User: The target is a nucleotidyltransferase substrate binding protein from Pseudomonadota.

Target sequence: MKLDLSPFENALQSLDKVLKEYKKNSNEFMRDACIQRFEYCYELSWKMLKRFLETTSPGINLIDELSFPDLIRVSNEKNLLRSDWEKWKIYRDARNATSHAYNEKKAKEVFSVIPDFYLEAEFLLNNLKKGNEHLE

Starting minibinder: DNSSDFYMTRKEALYKLKNLKGDFEDDPEISKILDEAIAAAEAGDDEKLKELLEEGIEKAKKRKGVDYDMLGFHLEDILEYYLN

Predicted structure:
Amino acid sequence: MKLDLSPFENALQSLDKVLKEYKKNSNEFMRDACIQRFEYCYELSWKMLKRFLETTSPGINLIDELSFPDLIRVSNEKNLLRSDWEKWKIYRDARNATSHAYNEKKAKEVFSVIPDFYLEAEFLLNNLKKGNEHLE
Amino acid sequence: DNSSDFYMTRKEALYKLKNLKGDFEDDPEISKILDEAIAAAEAGDDEKLKELLEEGIEKAKKRKGVDYDMLGFHLEDILEYYLN
Repeated sequence: MKLDLSPFENALQSLDKVLKEYKKNSNEFMRDACIQRFEYCYELSWKMLKRFLETTSPGINLIDELSFPDLIRVSNEKNLLRSDWEKWKIYRDARNATSHAYNEKKAKEVFSVIPDFYLEAEFLLNNLKKGNEHLE
Repeated sequence: DNSSDFYMTRKEALYKLKNLKGDFEDDPEISKILDEAIAAAEAGDDEKLKELLEEGIEKAKKRKGVDYDMLGFHLEDILEYYLN
């Protein structure tokens, strides 16, 4: 069964757009727009990973019970991810910090992670698209 | 596990609502819901805030586009981690 990747792809396109606009106009409001889209893209990325593993590995009955580090390790071993747990921990910590991004120092810290996360999520999307072609 | 330990204070919920308001100023219905949600959160009126978040989520689902999908996601986030 093919995954519907449209929500994830559309979210990444939205994040890409605001990252490009931030380069043109680096203000607080545009930074917040990037952070909001990072939050959404981050959540979609691991949900798509989980759904993909469930679809392609039906013998793995406990995908829902994997810890997040184990979800990342398994996904990386399957060549779905650009980076390993060390980098994904940085993304997770940034995601957890987003609710504190009303503080400018925190917002800048969170933002510093987002361009690299975009590259990771783009890599993942491309691999999920390839994986979907095999599910027909 | 991934971000399941996440929860929000009132200050954090207000921050998210105010940022969303900035993204939806050109939608009068959504903008009004967000204004009322901000006021309810400032007043500590959790029952009213819950009603407004649920209304916003429902209206976001009827709209088309990634911005409204994101709106729904963030309002659900507030409902889950601030009011739950």

Model: The structures and binding effects that follow are computed rather than measured, and may be mistaken.

User: In the first round, does the binder attach better after E12F, Y15M and H74F?

Model: No, it is predicted to attach less well. Binder positions 12 and 15 lie in helix 1, and 74 in helix 4. Neither design has a reliable pose, so contacts cannot explain the decline. The starting design remains the baseline.

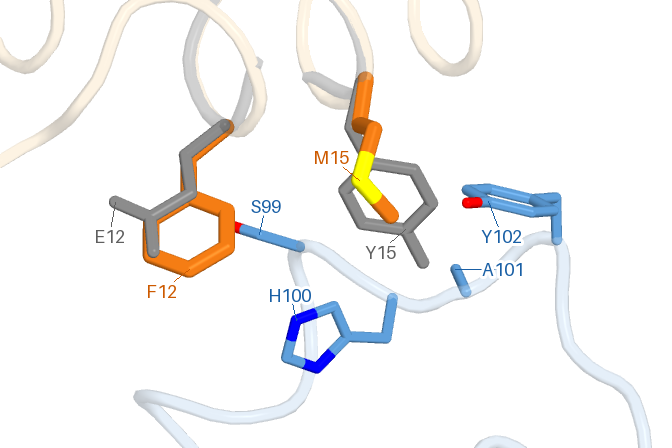
Y15M and E12F near target Ser99, His100, Ala101 and Tyr102, with the old binder overlaid on the new pose (old side chains gray, new orange, target residues blue). These views use one predicted model apiece and draw its polar contacts as dashes; some don't hold up in repeat predictions, and the text doesn't count them.

User: Does the F73Q variant show enhanced affinity over the baseline?

Model: No, predicted affinity is diminished, and the substitution is dropped. A polar amide replaces an aromatic ring in helix 4, but again there is no dependable pose to interpret.

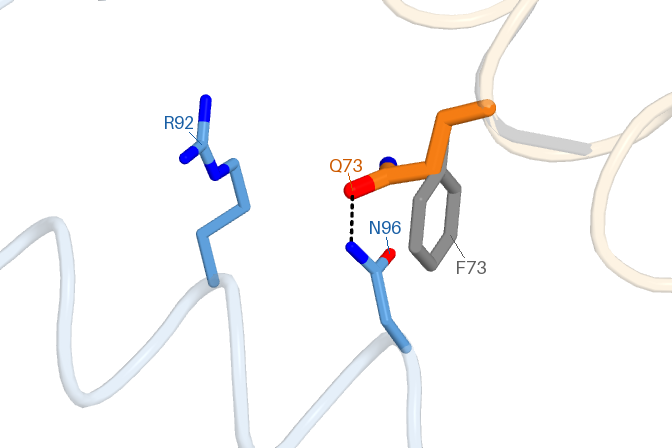
F73Q near target Arg92 and Asn96, with the old binder overlaid on the new pose.

User: Does binding rise after E12Q and Y82F?

Model: Yes, predicted binding rises, and both are kept. A credible pose emerges, with binder Gln12 resting against target Ser99 and Tyr102 and hydrogen bonding to His100. Phe82, in the binder's helix 4, makes no lasting contact. A neutral amide plausibly suits this patch, though neither substitution is tested alone.

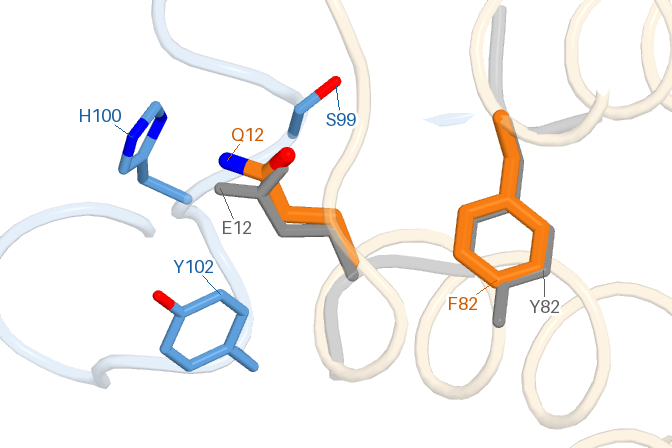
E12Q and Y82F, with target Ser99, His100 and Tyr102.

User: Do K16R and F73E disrupt association with the target?

Model: Yes, modelled association is disrupted, so the baseline stays. There, Lys16 in binder helix 1 forms a salt bridge with target Glu39, while binder Phe73 lies against target Glu39, Tyr40 and Glu43. The variant cannot be placed reliably. Arginine keeps the positive charge, so repulsion of the new glutamate by those two acids seems the likelier cause.

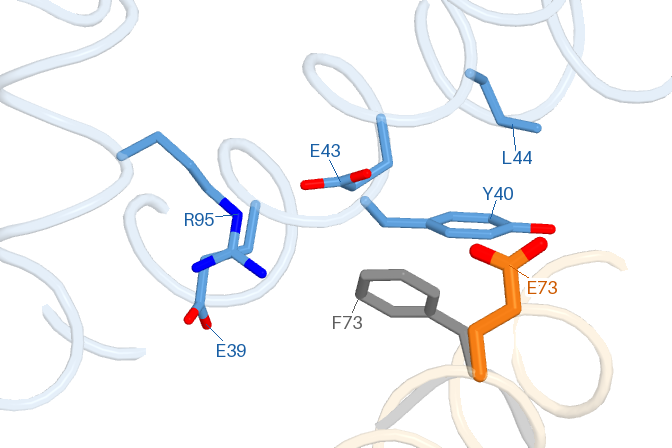
F73E overlaid on the earlier pose, near target Glu39, Tyr40, Glu43 and Arg95.

User: Does the variant with S3H and D77R hold on more tightly?

Model: Seemingly yes, by a large predicted margin, and both carry forward. In helix 4, binder Asp77 pairs with target Arg95; Arg77 pairs with target Glu43 instead, despite Arg95's positive charge nearby. In the binder's opening loop, His3 gives up serine's contact with target Tyr42. Binder Gln12 also gains a hydrogen bond to the target's Ser99 backbone. The new charge pairing may drive the gain, but it is not isolated.

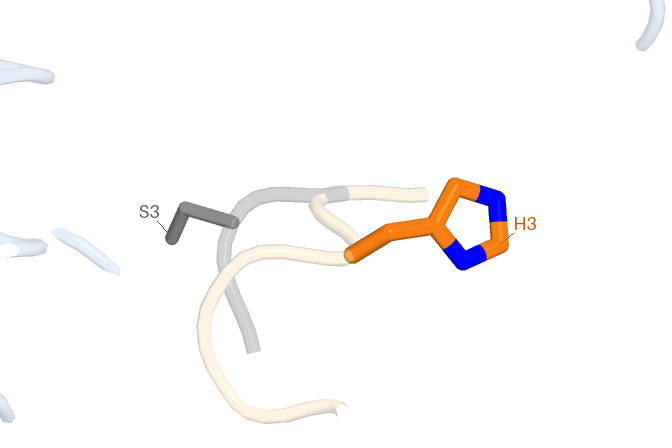
S3H, with the old binder overlaid on the new pose and no target residue close enough to draw.

User: Does the binder attach better after G22R?

Model: Yes, it is predicted to attach better, and Arg22 joins the baseline. Glycine at this helix 1 position has no stable contact. Arginine reaches target Phe29 and forms a salt bridge with Asp32, so both its length and its charge probably help.

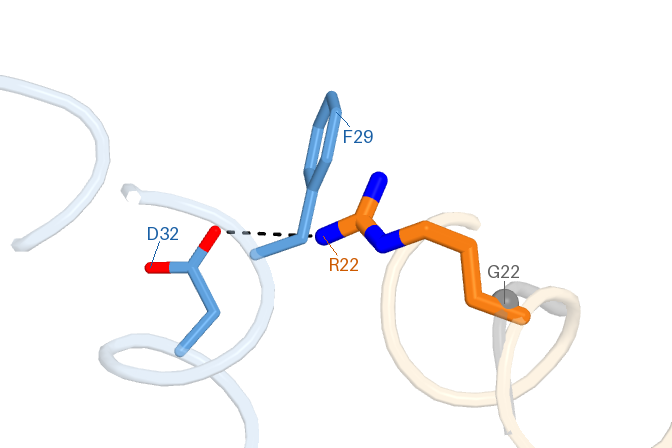
G22R beside target Phe29 and Asp32.

User: Do D1Y, K11M and V66Q enhance affinity?

Model: No, computed affinity is diminished, and none is kept. The binder's terminal Asp1 only grazes target Phe68 and Arg92, whereas Tyr1 meets Trp46, Phe68 and Leu71 and bonds to the Ile63 backbone. In binder helix 1, Met11 retains lysine's contact with target Tyr102. In helix 4, Gln66 retains valine's contacts and adds a hydrogen bond to target Ser14. Binder Asp67, however, loses its salt bridge to target Arg37, which may offset these additions.

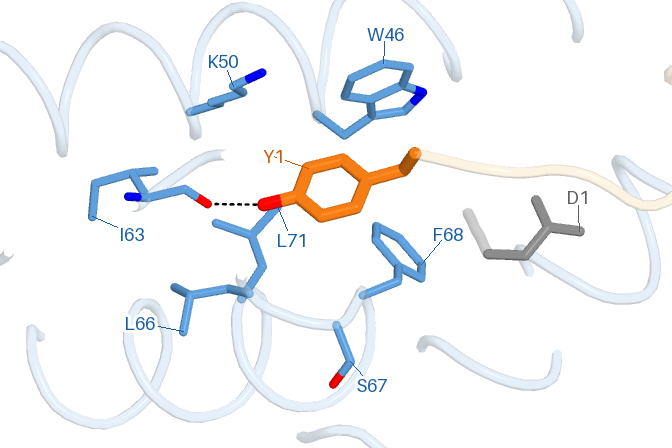
D1Y near target Trp46, Ile63, Phe68 and Leu71, with the old binder overlaid on the new pose.

User: Does binding rise after D1W and Y15K?

Model: No, predicted binding falls, and the baseline stands. Binder Trp1 gains contact with target Trp46, Lys50, Phe68 and Leu71. Binder Tyr15 had packed against target Asp32, Ala101 and Tyr102 while also hydrogen bonding; lysine offers only a salt bridge to Asp32. Losing the ring may be costly, as may the lost bridge from binder Asp67 to target Arg37.

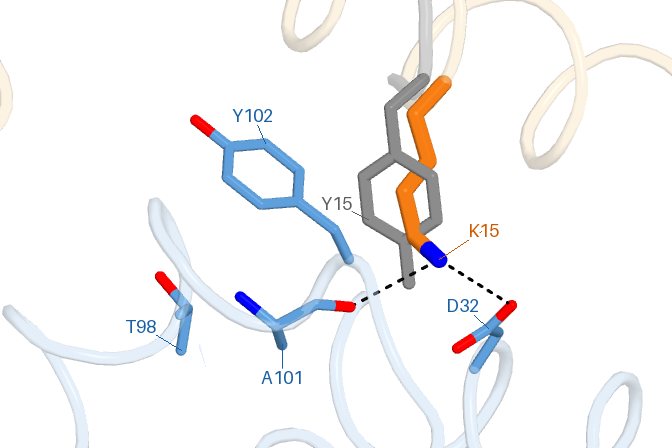
Y15K beside target Asp32, Thr98, Ala101 and Tyr102.

User: Do Y15K and N19Y disrupt association?

Model: Yes, modelled association is severely disrupted, so both are discarded. Binder Lys15 now bonds to the backbone of target Ala101 and Tyr102 but lacks tyrosine's hold on Asp32. One helical turn along, Tyr19 keeps asparagine's contact with target Asp32 and adds Glu28 and Phe29. Binder Arg22 loses its bridge to Asp32, suggesting that the new ring crowds a useful neighbor.

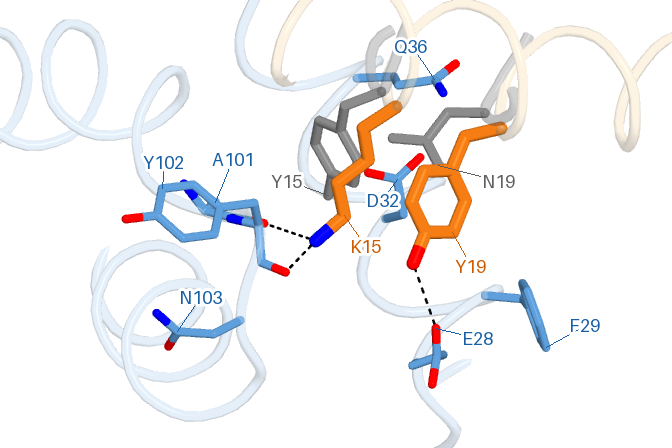
Y15K and N19Y near target Glu28, Phe29, Asp32, Ala101 and Tyr102.

User: Does the variant with L20G, R22Q and D69G hold on more tightly?

Model: Seemingly not; its predicted grip loosens greatly, and it is set aside. Binder Gln22 loses arginine's contacts with target Phe29 and Asp32. Binder positions 20 and 69 only brush target Gln36 and Tyr40, respectively, before and after. The missing salt bridge probably matters, and the flexible glycines may also destabilize helices 1 and 4.

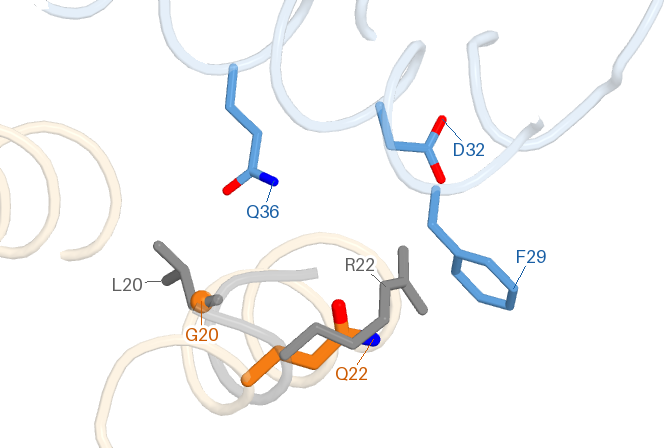
R22Q and L20G near target Phe29, Asp32 and Gln36.

User: Does the binder attach better after R22N and F73H?

Model: No, it is expected to attach less well, and neither is retained. The short, neutral Asn22 loses the bridge to target Asp32 and scarcely reaches Phe29. Binder His73 still meets target Tyr40 and Glu43, but no longer Glu39. Either loss could contribute.

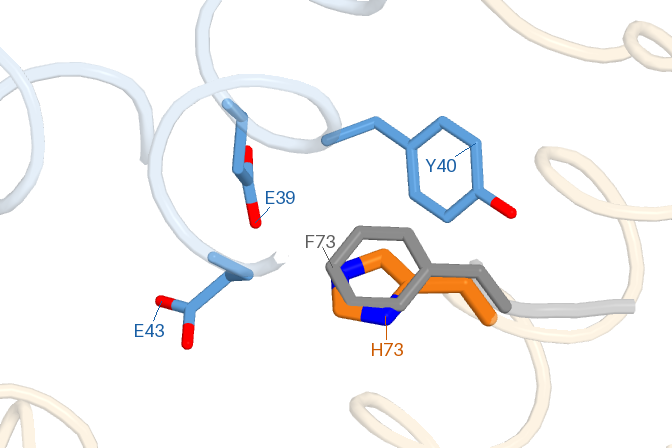
F73H beside target Glu39, Tyr40 and Glu43.

User: Do S4R and D69L enhance affinity?

Model: No, predicted affinity is diminished, leaving the baseline unchanged. In the binder's loop, Arg4 keeps serine's contact with target Asn96 and adds a hydrogen bond through its own backbone. Binder Leu69 sits more fully against target Tyr40, while binder Val66 loses target Ser14. These mostly added contacts do not readily explain the decline.

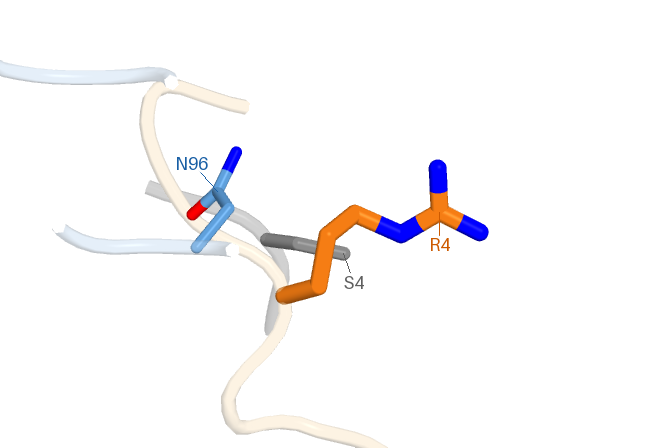
S4R beside target Asn96.

User: Does binding rise after K16E and F73N?

Model: No, computed binding falls sharply, and both are dropped. The binder shifts to a different pose, losing Lys16's bridge to target Glu39 and Phe73's packing. The replacements merely skim target Arg95 and Asn96. Reversing the charge opposite Glu39 probably compounds the loss of the ring.

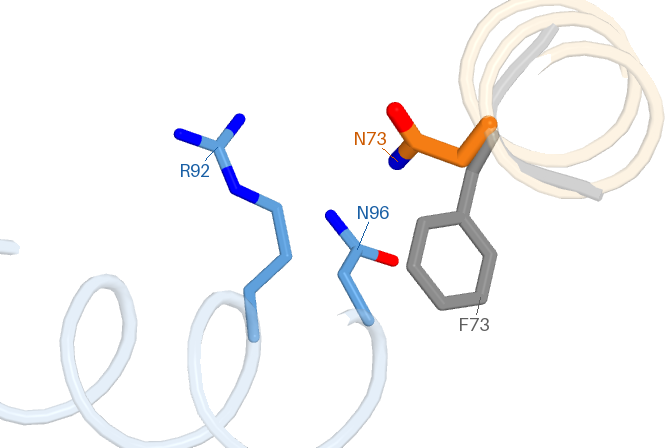
F73N near target Arg92 and Asn96, with the old binder overlaid on the new pose.

User: Does F73I disrupt association?

Model: Yes, predicted association is severely disrupted, so Phe73 stays. The variant has no reliable pose. Hydrophobicity alone appears insufficient: branched isoleucine probably cannot match a flat ring lying across target Glu39, Tyr40 and Glu43.

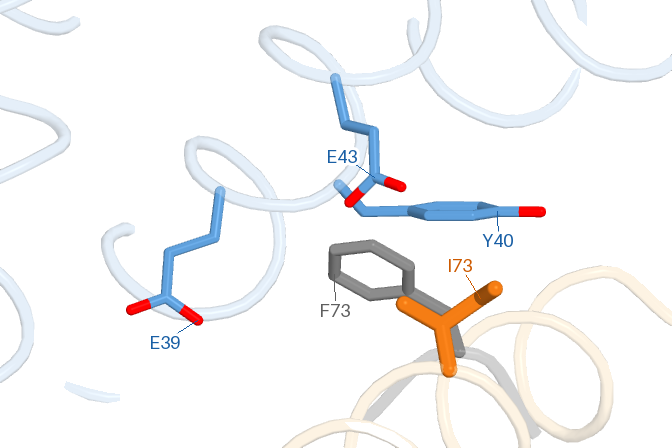
F73I with target Glu39, Tyr40 and Glu43.

User: Does the E54R variant hold on more tightly?

Model: Seemingly yes; its modelled grip tightens, and it becomes the baseline. Neither side chain at this helix 3 position touches the target consistently. Elsewhere, binder Gln12 moves a hydrogen bond from the backbone of target Ser99 to that of Thr98, and binder Leu20 settles against target Gln36. The effect seems indirect, and its cause is unclear.

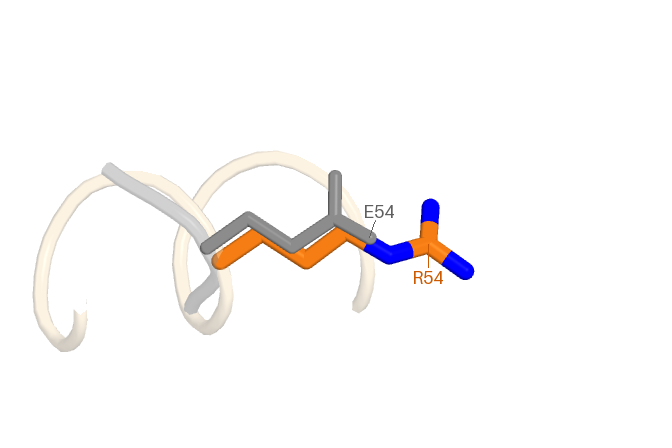
E54R, with no target residue close enough to draw.

User: Does the binder attach better after H3Y, K32A and K62A?

Model: Yes, it is predicted to attach better, and all three carry forward. Binder His3 hardly reaches target Arg95 and Asn96, whereas Tyr3 nestles among target Trp46, Lys50, Ser67, Phe68 and Leu71. Its hydroxyl bonds to the target's Leu66 backbone, and its own backbone to target Tyr42. A ring with a polar tip plausibly suits this largely hydrophobic patch. The alanines, in binder helices 2 and 3, make no persistent contact but could contribute indirectly.

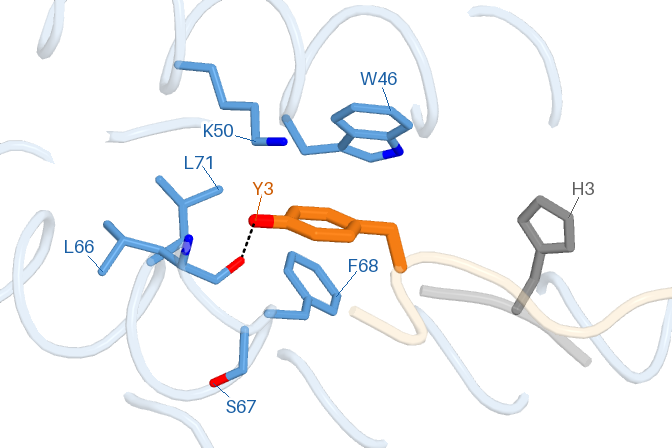
H3Y near target Trp46, Lys50, Phe68 and Leu71, with the old binder overlaid on the new pose.

User: Do L20P and R77L enhance affinity?

Model: No, computed affinity is diminished, and neither is kept. Binder Leu77 removes the positive charge near target Lys47 and Arg95 but forfeits the bridge to Glu43. Binder Pro20 has less contact with target Gln36 than leucine and may distort helix 1, where Gln12 loses its bonds to the backbone of target Ala101 and Tyr102.

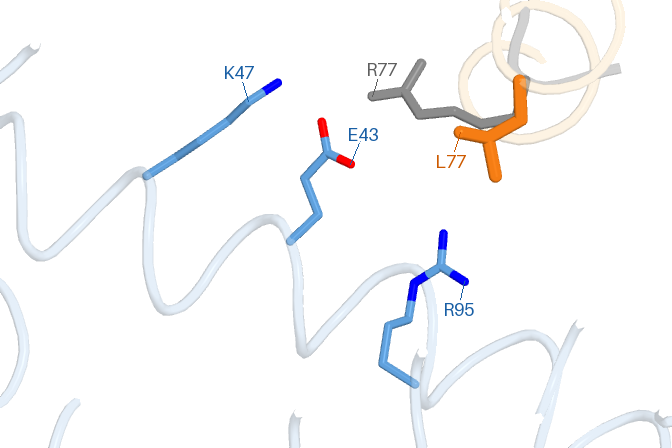
R77L near target Glu43, Lys47 and Arg95.

User: Does binding rise after L20R?

Model: No, predicted binding stays about flat, so Leu20 remains. Arginine keeps the contact with target Gln36 and adds a salt bridge to Asp32. However, binder Tyr15 loses its hold on that aspartate, and binder Asp23 loses its bridge to target Arg37. Gains and losses appear to cancel.

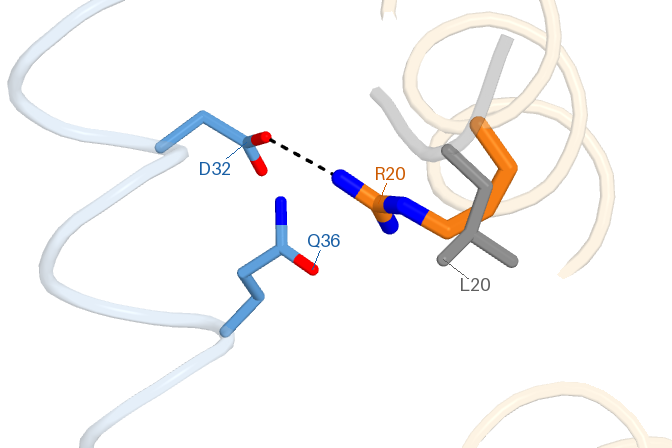
L20R beside target Asp32 and Gln36.

User: Do L20W and F73Q disrupt association?

Model: Yes, modelled association is badly disrupted, and the baseline stands. Binder Trp20 meets target Gln36 as leucine does. Binder Gln73 retains target Tyr40 and hydrogen bonds to Glu43, but loses Glu39. The backbone bond between binder Asp1 and target Phe68 also disappears. A cost from removing phenylalanine fits earlier rounds, though tryptophan may share the blame.

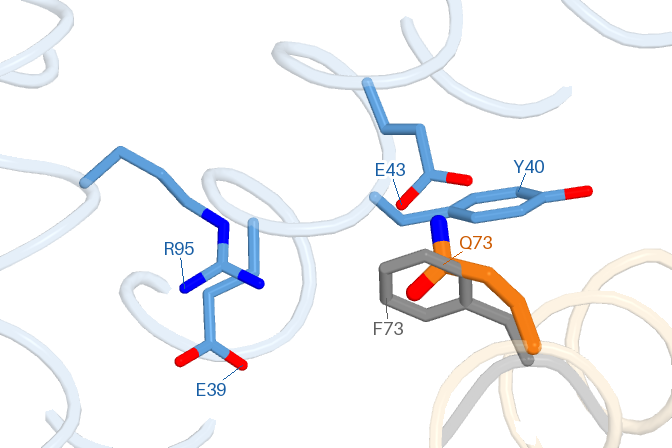
F73Q near target Glu39, Tyr40, Glu43 and Arg95.

User: Which design is best overall?

Model: It is the one carrying S3Y, E12Q, G22R, K32A, E54R, K62A, D77R and Y82F. It has a confidently modelled interface and is predicted to bind far better than the start.

Final sequence: DNYSDFYMTRKQALYKLKNLKRDFEDDPEISAILDEAIAAAEAGDDEKLKELLREGIEKAKARKGVDYDMLGFHLERILEYFLN

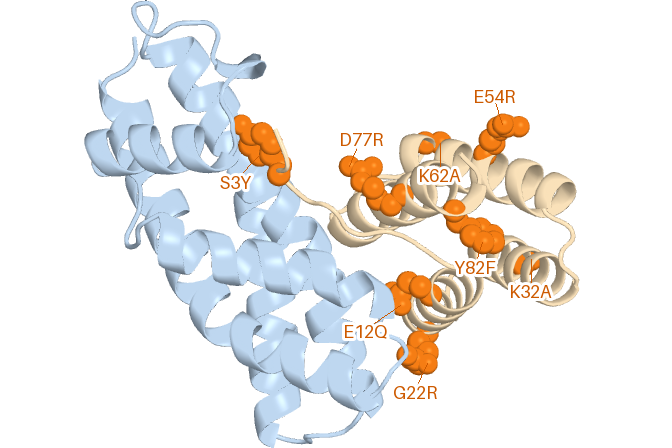
The final complex, with the target pale blue, the binder pale orange and side chains that differ from the start as orange spheres.

User: What does this target want from a binder?

Model: The predictions favor phenylalanine at binder position 73, across target Glu39, Tyr40 and Glu43; every variant replacing it fares worse. They also favor long, positive side chains facing the target's acids, with binder Lys16, Arg22 and Arg77 pairing with target Glu39, Asp32 and Glu43, respectively. Of these, only Arg22 is tested alone.

Combined substitutions suggest a neutral amide at binder position 12 and tyrosine at 15, both packing and hydrogen bonding around target Ala101 and Tyr102. They also point to tyrosine at binder position 3 for the target's Trp46, Phe68 and Leu71 patch.

The predictions disfavor variants with acids at binder positions 16 or 73, shorter neutral residues at 22, glycine or proline at 20, or bulky rings at 1 or 19. New contacts seem to help little when they displace existing ones, especially around target Asp32.